# Interface edits in a nanobody designed against a molybdopterin synthase subunit

The site posed a mixed chemical problem: nonpolar side chains lay among arginines, beside a glycine-rich tail with a highly charged end. A binder had to cover the nonpolar surface while leaving nearby polar groups either paired or solvated. The target was the molybdopterin synthase sulfur carrier subunit from Chloroflexota.

Target sequence: MCYTRRMKIYIRYFASLREITGRGEETLDVPEETSIATARTELIARYPGLQPIMQRCISAVNRHYVDAETLLQDGDELVFIPPMGGGVLREDRG

Starting nanobody (VHH) sequence: DVQLVESGGGLVQPGGSLRLSCAASGFTFSIDAMGWFRQAPGKEREFIGAIIEVINWAYYEVSEKGRFTISRDNSKNTLYLQMNSLRPEDTAVYYCAADVNLLDFRDMDYWGQGTLVTVSS

Computed backbone of the complex, before any changes:
Amino acid sequence: MCYTRRMKIYIRYFASLREITGRGEETLDVPEETSIATARTELIARYPGLQPIMQRCISAVNRHYVDAETLLQDGDELVFIPPMGGGVLREDRG
Amino acid sequence: DVQLVESGGGLVQPGGSLRLSCAASGFTFSIDAMGWFRQAPGKEREFIGAIIEVINWAYYEVSEKGRFTISRDNSKNTLYLQMNSLRPEDTAVYYCAADVNLLDFRDMDYWGQGTLVTVSS
Repeated sequence: MCYTRRMKIYIRYFASLREITGRGEETLDVPEETSIATARTELIARYPGLQPIMQRCISAVNRHYVDAETLLQDGDELVFIPPMGGGVLREDRG
Repeated sequence: DVQLVESGGGLVQPGGSLRLSCAASGFTFSIDAMGWFRQAPGKEREFIGAIIEVINWAYYEVSEKGRFTISRDNSKNTLYLQMNSLRPEDTAVYYCAADVNLLDFRDMDYWGQGTLVTVSS
């Protein structure tokens, strides 16, 4: 095929990101094989106020920590967790 | 009719362990975080830590360097605080709290009644 298939990614905005975007969630329509890094660039283009904080966010896909080079899949829930004070964030499964 | 109910408090000797529970009910909406605070007699309420609901990760105040662990049982809608190596200065009323639109861990929307923990020999 000569064209790239598209997919839907569900974005959840958390903490200060919710304030900046004015919404708790939205759907992003992107080409297949879009990485989290590419999705960040698209969101910053849509909401320029995200640029100062987005690179400091922790990324999670479907409730799991992932790095920025991870490729997204159709239907993925992508969450960005911004810095929130001087505490320590650690994954604690129980 | 939102309710947070703490349990598991009591008298424990120094060096001992205690597990607190917080049963949450009446939430017809999503919450961003659930967490634990404590207030010793004559002192300000202080933040211990919270679970960020969307990723089920715990955030701890830096002064709580590893003696306390927060966890959650999603099937029972219950938050836990495991406290180890307890000291007399840990004596306080411990509160469960929840926040709908988390902006700051120290300003929660909903609070439980508290459960007393006394650490004494």

All structures were computed, and each effect on binding was judged from a prediction model's scoring of the interface, not measured. Numbering is sequential along each chain and follows no antibody scheme. Each step edited the best nanobody so far, called the parent sequence.

## Step 1: p.Tyr59Phe

The CDR2 edit p.Tyr59Phe was expected to reduce affinity. Tyrosine had hydrogen-bonded to the backbone of target Met84 and Gly87, and the variant could not be placed reliably. Because phenylalanine keeps the ring, the missing hydroxyl was the likely cause.

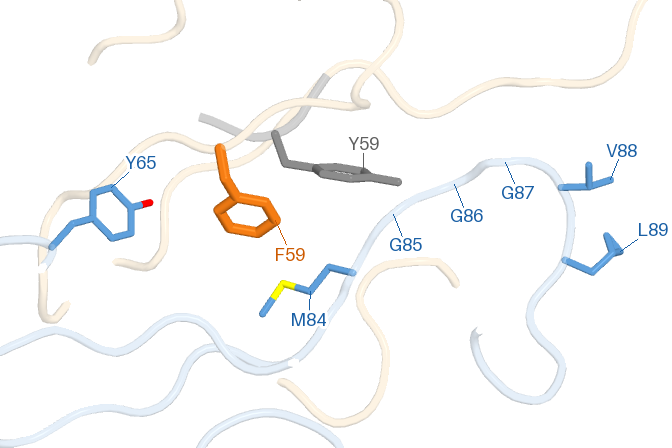
The p.Tyr59Phe edit, with the old side chain gray, the new one orange, and target Tyr65 and Met84 to Leu89 blue. Each close-up shows one of several predicted models, with close polar atoms joined by dashes; the text follows the consensus of the predictions, so the two can differ.

## Step 2: p.Glu53Val and p.Val54Ile

Together, p.Glu53Val and p.Val54Ile in CDR2 were inferior by the score. The binder's Glu53 backbone had hydrogen-bonded to target Arg63, while its Val54 lay against target Arg12, Phe14 and Val79. The new complex was uncertain, and the edits' effects could not be separated.

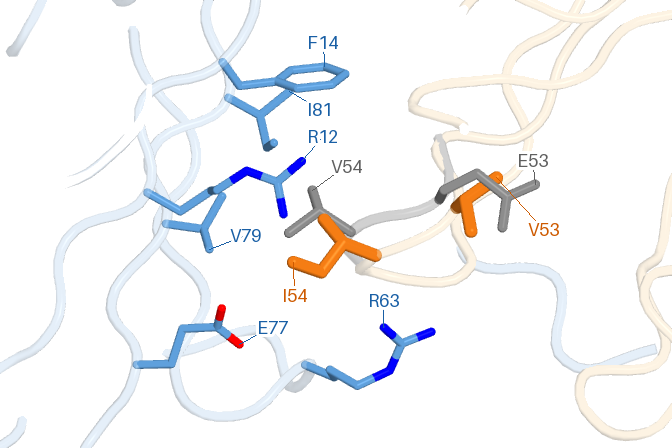
The p.Glu53Val and p.Val54Ile variant overlaid on the parent pose, with target Arg12, Phe14, Arg63 and Val79.

## Step 3: p.Asp32Met

Reduced affinity was predicted for p.Asp32Met in CDR1. Aspartate had contacted target Phe14 and formed a salt bridge with Arg18. Neutral methionine cannot form that bridge, which may explain why no dependable pose emerged.

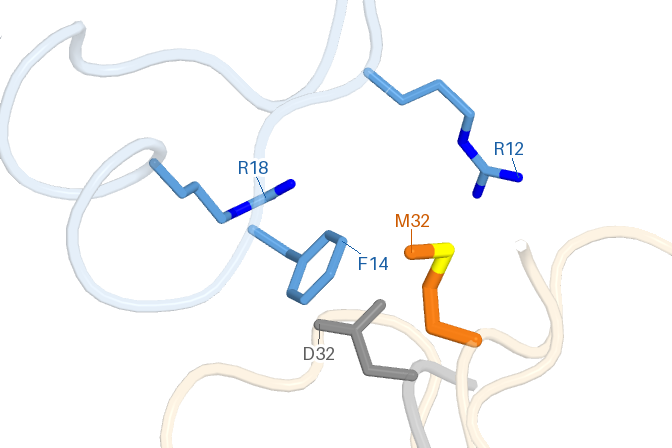
The p.Asp32Met edit with target Arg12, Phe14 and Arg18.

## Step 4: p.Tyr59Glu and p.Asn101Tyr

Combining p.Tyr59Glu with p.Asn101Tyr in CDR3 gave a design inferior by the score. The edits replaced both a ring that rested on the target's tail and an amide that hydrogen-bonded to target Arg18. Either change could have caused the uncertain placement that followed.

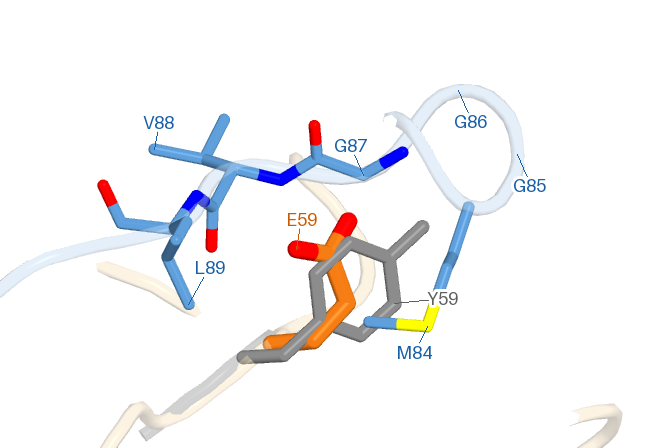
The p.Tyr59Glu edit overlaid on the parent pose, with target Met84 to Leu89.

## Step 5: p.Trp57Arg

In CDR2, p.Trp57Arg was expected to reduce affinity. Tryptophan had covered target Ile58, Tyr65, Leu89 and Glu91, whereas arginine yielded no reliable complex. A flexible cation was probably a poor substitute for a broad ring on this partly nonpolar surface.

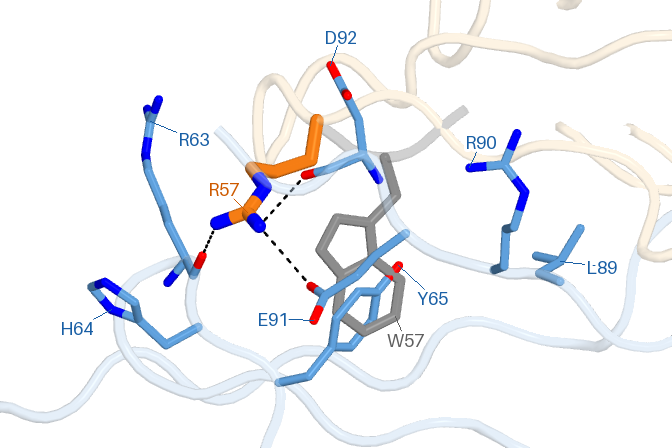
The p.Trp57Arg edit with target Tyr65, Leu89 and Glu91.

## Step 6: p.Leu103Thr

The CDR3 edit p.Leu103Thr was far superior by the score and entered the parent sequence. Leucine had only grazed target Ala15 and Glu19, and threonine merely brushed Glu19. Elsewhere, binder Trp57 gained contact with target Ala60 and Arg63. A smaller, polar residue may have suited this peripheral position, but the local contacts did not explain so large a gain.

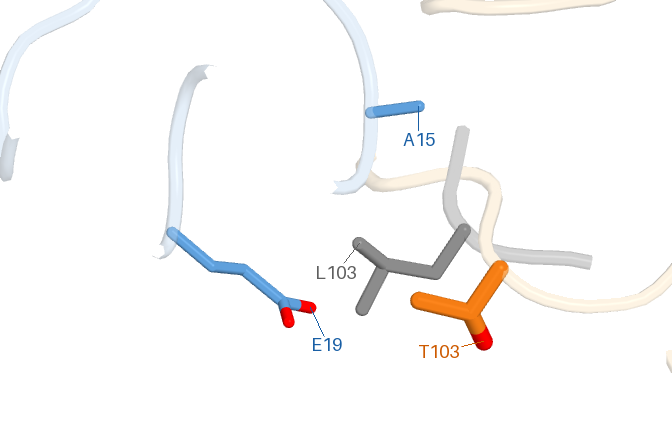
The p.Leu103Thr edit with target Ala15 and Glu19.

## Step 7: p.Asp32Arg and p.Trp57Lys

The pair p.Asp32Arg and p.Trp57Lys was expected to reduce affinity greatly. One edit reversed the charge facing target Arg18. The other removed an extensively packed indole and its hydrogen bond to the backbone of target Arg63. No trustworthy pose remained, and either edit could have been responsible.

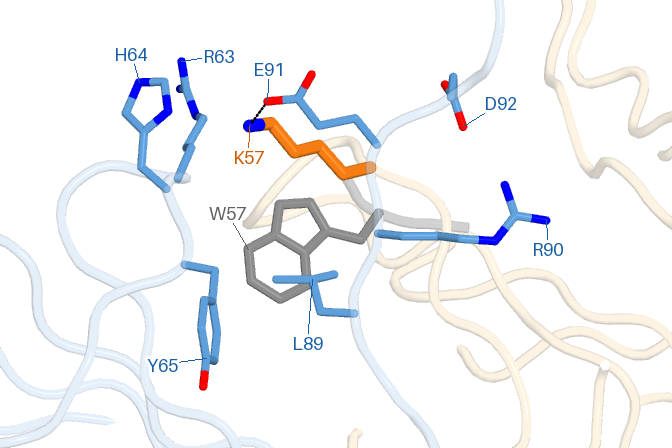
The p.Trp57Lys edit with target Arg63, Tyr65, Leu89 and Glu91.

## Step 8: p.Ala58Arg

By the score, p.Ala58Arg in CDR2 was far inferior. Alanine had paired backbone to backbone with target Arg90. Arginine could in principle keep that hydrogen bond, so the variant's unresolved placement suggested crowding or charge repulsion from its side chain.

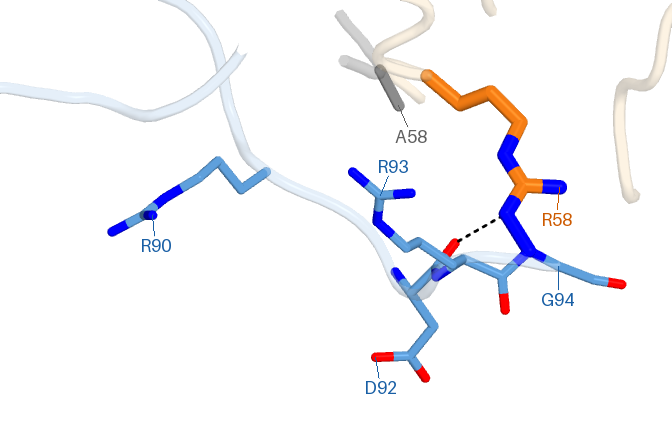
The p.Ala58Arg edit with target Arg90, Asp92 and Arg93.

## Step 9: p.Tyr59Met and p.Thr103Asn

A large reduction in affinity was predicted for p.Tyr59Met with p.Thr103Asn. Tyrosine had hydrogen-bonded to the target's tail and lain against Met84, Gly87 and Leu89, while threonine scarcely reached the target. The variant could not be positioned reliably. Since binder position 103 had already mattered despite minimal contact, neither edit could be blamed alone.

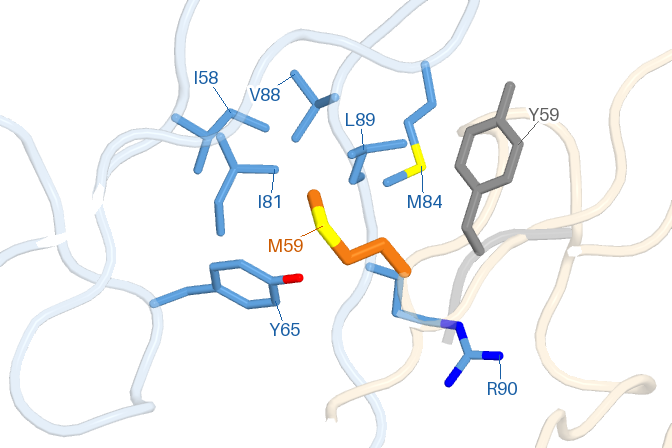
The p.Tyr59Met edit with target Met84, Val88 and Leu89.

## Step 10: p.Ile52Leu

The CDR2 edit p.Ile52Leu was expected to enhance affinity and was carried forward. Leucine kept the contact with target Phe14 but lost Met84. Binder Glu53 gained a salt bridge to target Arg12 and a backbone hydrogen bond to Arg63, and binder Val54 reached target Ile81. Although binder Ile55 and Trp57 lost some packing, moving the side-chain branch may have let the loop settle more favorably.

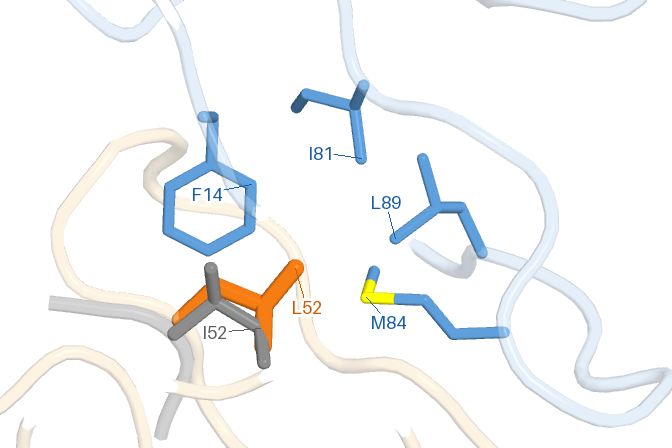
The p.Ile52Leu edit with target Phe14, Ile81 and Met84.

## Step 11: p.Asn56Glu and p.Trp57Arg

The CDR2 combination of p.Asn56Glu and p.Trp57Arg was inferior by the score. Glutamate exchanged a hydrogen bond to target His64 for a salt bridge with Arg63. Arginine gave up tryptophan's packing and only skimmed target Glu91 and Asp92, while binder Ala58 lost its backbone bond to target Arg90. In light of step 5, removing the indole probably contributed.

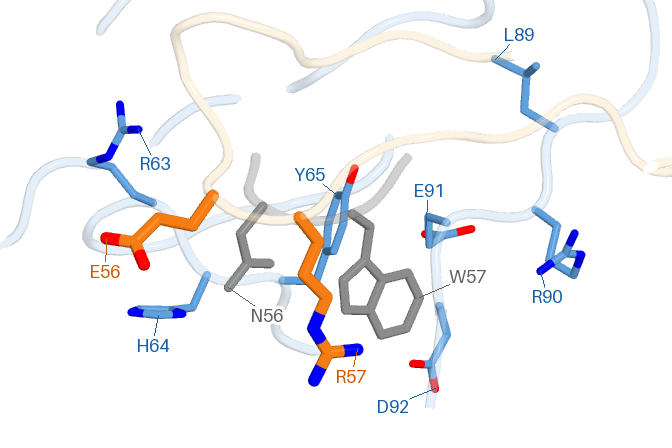
The p.Asn56Glu and p.Trp57Arg edits with target Arg63, His64, Tyr65 and Glu91.

## Step 12: p.Asp32Arg

Alone, p.Asp32Arg was expected to reduce affinity sharply. It replaced the salt-bridge partner of target Arg18 with a like charge, leaving no credible pose. Together with the methionine result, this suggested a need for negative charge here.

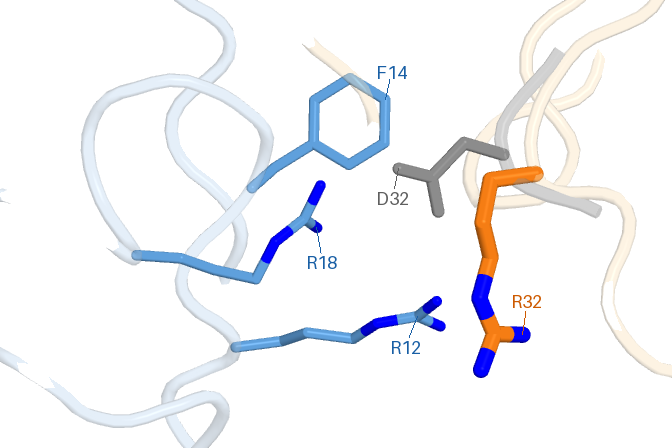
The p.Asp32Arg variant overlaid on the parent pose, with target Arg12, Phe14 and Arg18.

## Step 13: p.Leu52Phe

The p.Leu52Phe variant proved far inferior by the score. Leucine had rested against target Phe14, but with phenylalanine the complex became uncertain. Both isoleucine and leucine had been accommodated, so the rigid ring was probably too bulky.

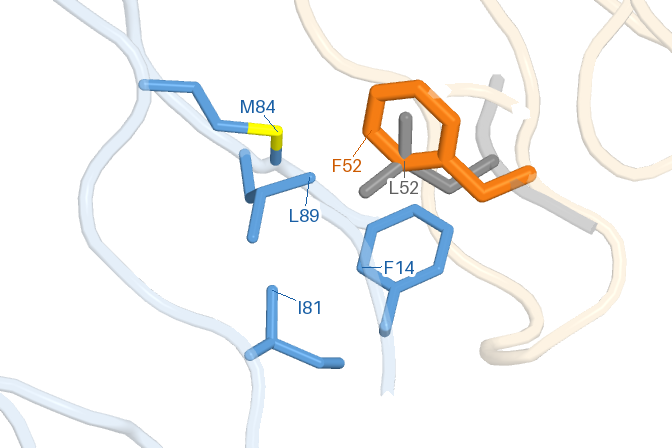
The p.Leu52Phe edit with target Phe14, Ile81 and Met84.

## Step 14: p.Leu52Ile and p.Glu53Val

Greatly reduced affinity was expected from p.Leu52Ile with p.Glu53Val. Isoleucine regained target Met84, but valine lost the salt bridge to target Arg12 and the backbone bond to Arg63. The variant also reversed step 10, so both edits may have contributed.

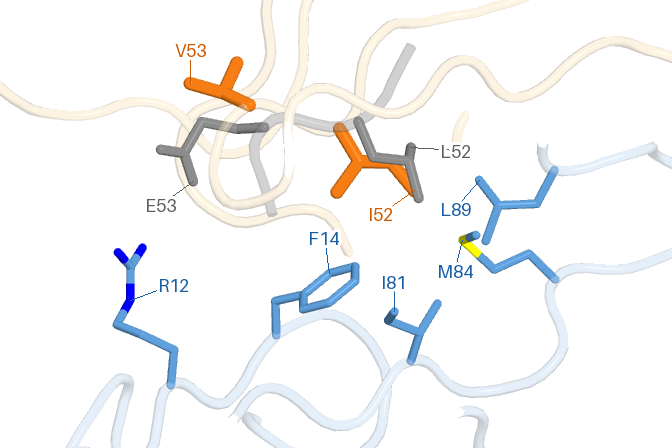
The p.Leu52Ile and p.Glu53Val edits with target Arg12, Phe14 and Met84.

## Step 15: p.Ile55Asp

With p.Ile55Asp in CDR2, the design was far inferior by the score. Isoleucine had nestled against target Ala60, Tyr65 and Ile81. Aspartate gave no reliable placement, plausibly because stripping water from a carboxylate on a nonpolar patch is costly.

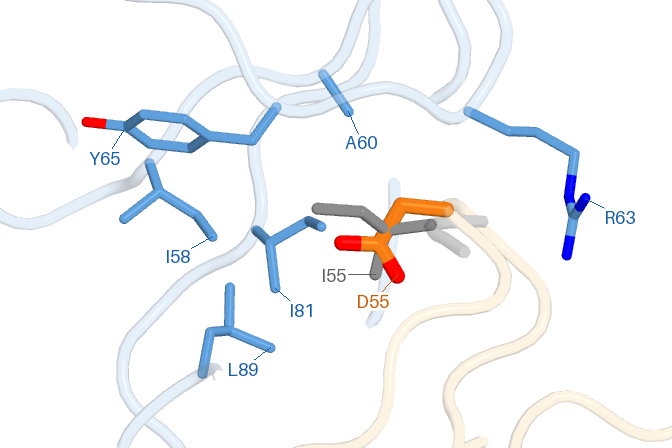
The p.Ile55Asp variant overlaid on the parent pose, with target Ala60, Tyr65 and Ile81.

## Step 16: p.Glu53Gln

The p.Glu53Gln edit was predicted to reduce affinity. Glutamate had bonded to target Arg12 and Arg63, whereas glutamine hardly reached either. Their similar size pointed to charge as the important difference.

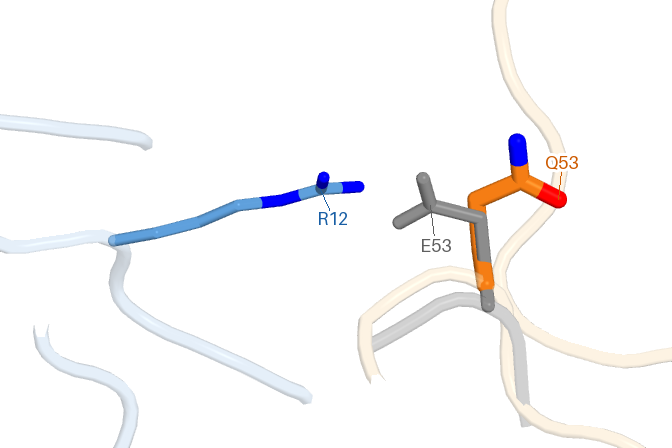
The p.Glu53Gln edit with target Arg12.

## Step 17: p.Glu53Val and p.Trp57Arg

Joining p.Glu53Val to p.Trp57Arg produced a variant far inferior by the score. Valine lost the bridge to target Arg12, while arginine formed one with target Glu91. The pose shifted, pairing the backbones of binder Ala58 and Tyr60 with target Asp92 and Arg90, respectively. These new bonds apparently did not offset the losses.

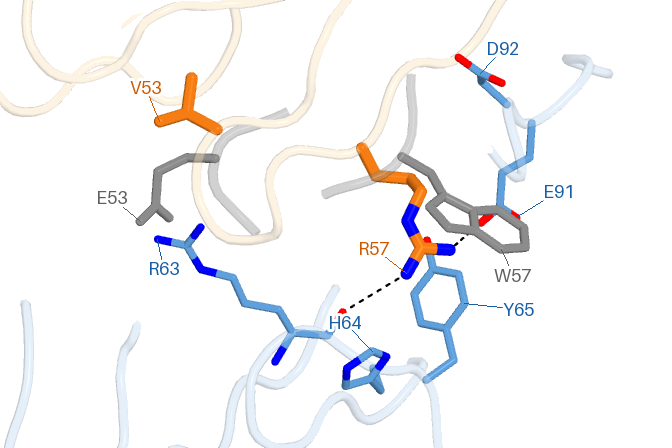
The p.Glu53Val and p.Trp57Arg edits, with the parent overlaid on the new pose, near target Arg63, Tyr65 and Glu91.

## Step 18: p.Asn56Asp and p.Leu102Val

Enhanced affinity was expected from p.Asn56Asp with p.Leu102Val in CDR3, and both entered the parent sequence. Aspartate kept the backbone pairing with target Arg63 and added a salt bridge to it, giving up the bond to His64. Valine still contacted target Phe14 and Met84 but lost a backbone hydrogen bond to Arg18, which instead bonded to binder Asn101. Neither edit was tested alone, so the credit could not be divided.

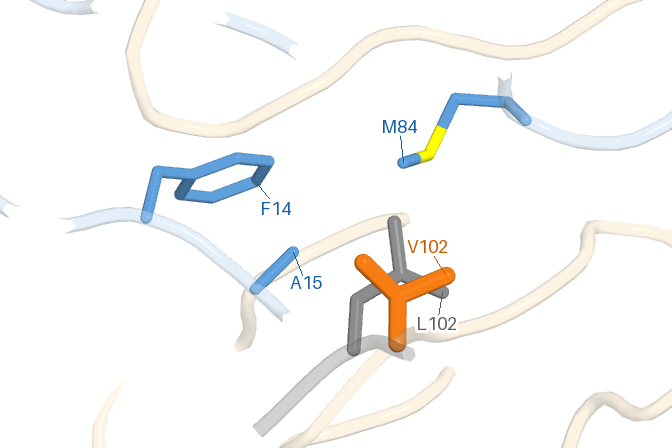
The p.Leu102Val edit with target Phe14, Ala15 and Met84.

## Step 19: p.Glu53Val

By itself, p.Glu53Val was expected to reduce affinity greatly. Glutamate had bridged target Arg12 and Arg63, whereas valine held no consistent contact, and binder Leu52 and Val54 lost their packing against target Ile81. The carboxylate therefore appeared to anchor the surrounding loop.

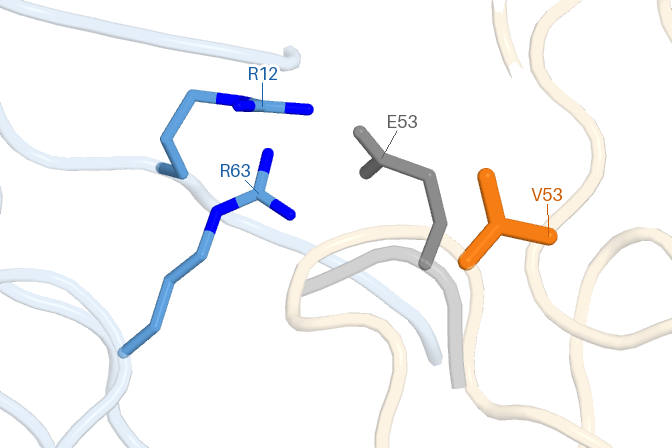
The p.Glu53Val edit with target Arg12 and Arg63.

## The design carrying p.Ile52Leu, p.Asn56Asp, p.Leu102Val and p.Leu103Thr

The best design, from step 18, was far superior to the start by the score, and its interface was predicted with confidence.

Final sequence: DVQLVESGGGLVQPGGSLRLSCAASGFTFSIDAMGWFRQAPGKEREFIGAILEVIDWAYYEVSEKGRFTISRDNSKNTLYLQMNSLRPEDTAVYYCAADVNVTDFRDMDYWGQGTLVTVSS

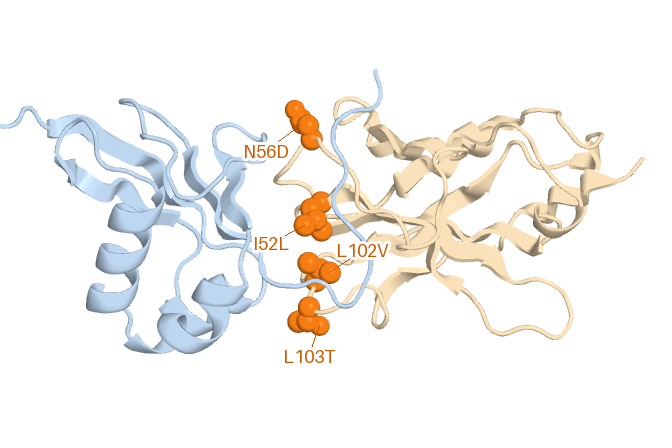
The final complex, with the target pale blue, the binder pale orange and the side chains changed from the start as orange spheres.

The predictions favored an interface carried mainly by CDR2, with acidic side chains facing the target's arginines. Binder Asp32 paired with target Arg18, and binder Glu53 with target Arg12 and Arg63. Binder Asp56 fitted this pattern, although its contribution was not isolated. Aliphatic residues at binder positions 52, 54 and 55 covered the surface around target Phe14 and Ile81, while binder Val102 and Phe105 met target Met84.

Along the target's tail, the predictions favored the binder's aromatic Trp57 and Tyr59, with backbone pairing through its small Ala58 and framework Tyr60. Binder Tyr59 retained packing in the final model, but not its earlier hydrogen bonds. At peripheral binder position 103, threonine was preferred to leucine. The predictions argued against removing the binder's negative charge at 32 or 53, placing a ring at 52 or an acid at 55, replacing tyrosine at 59, and introducing long cations at 57 or 58.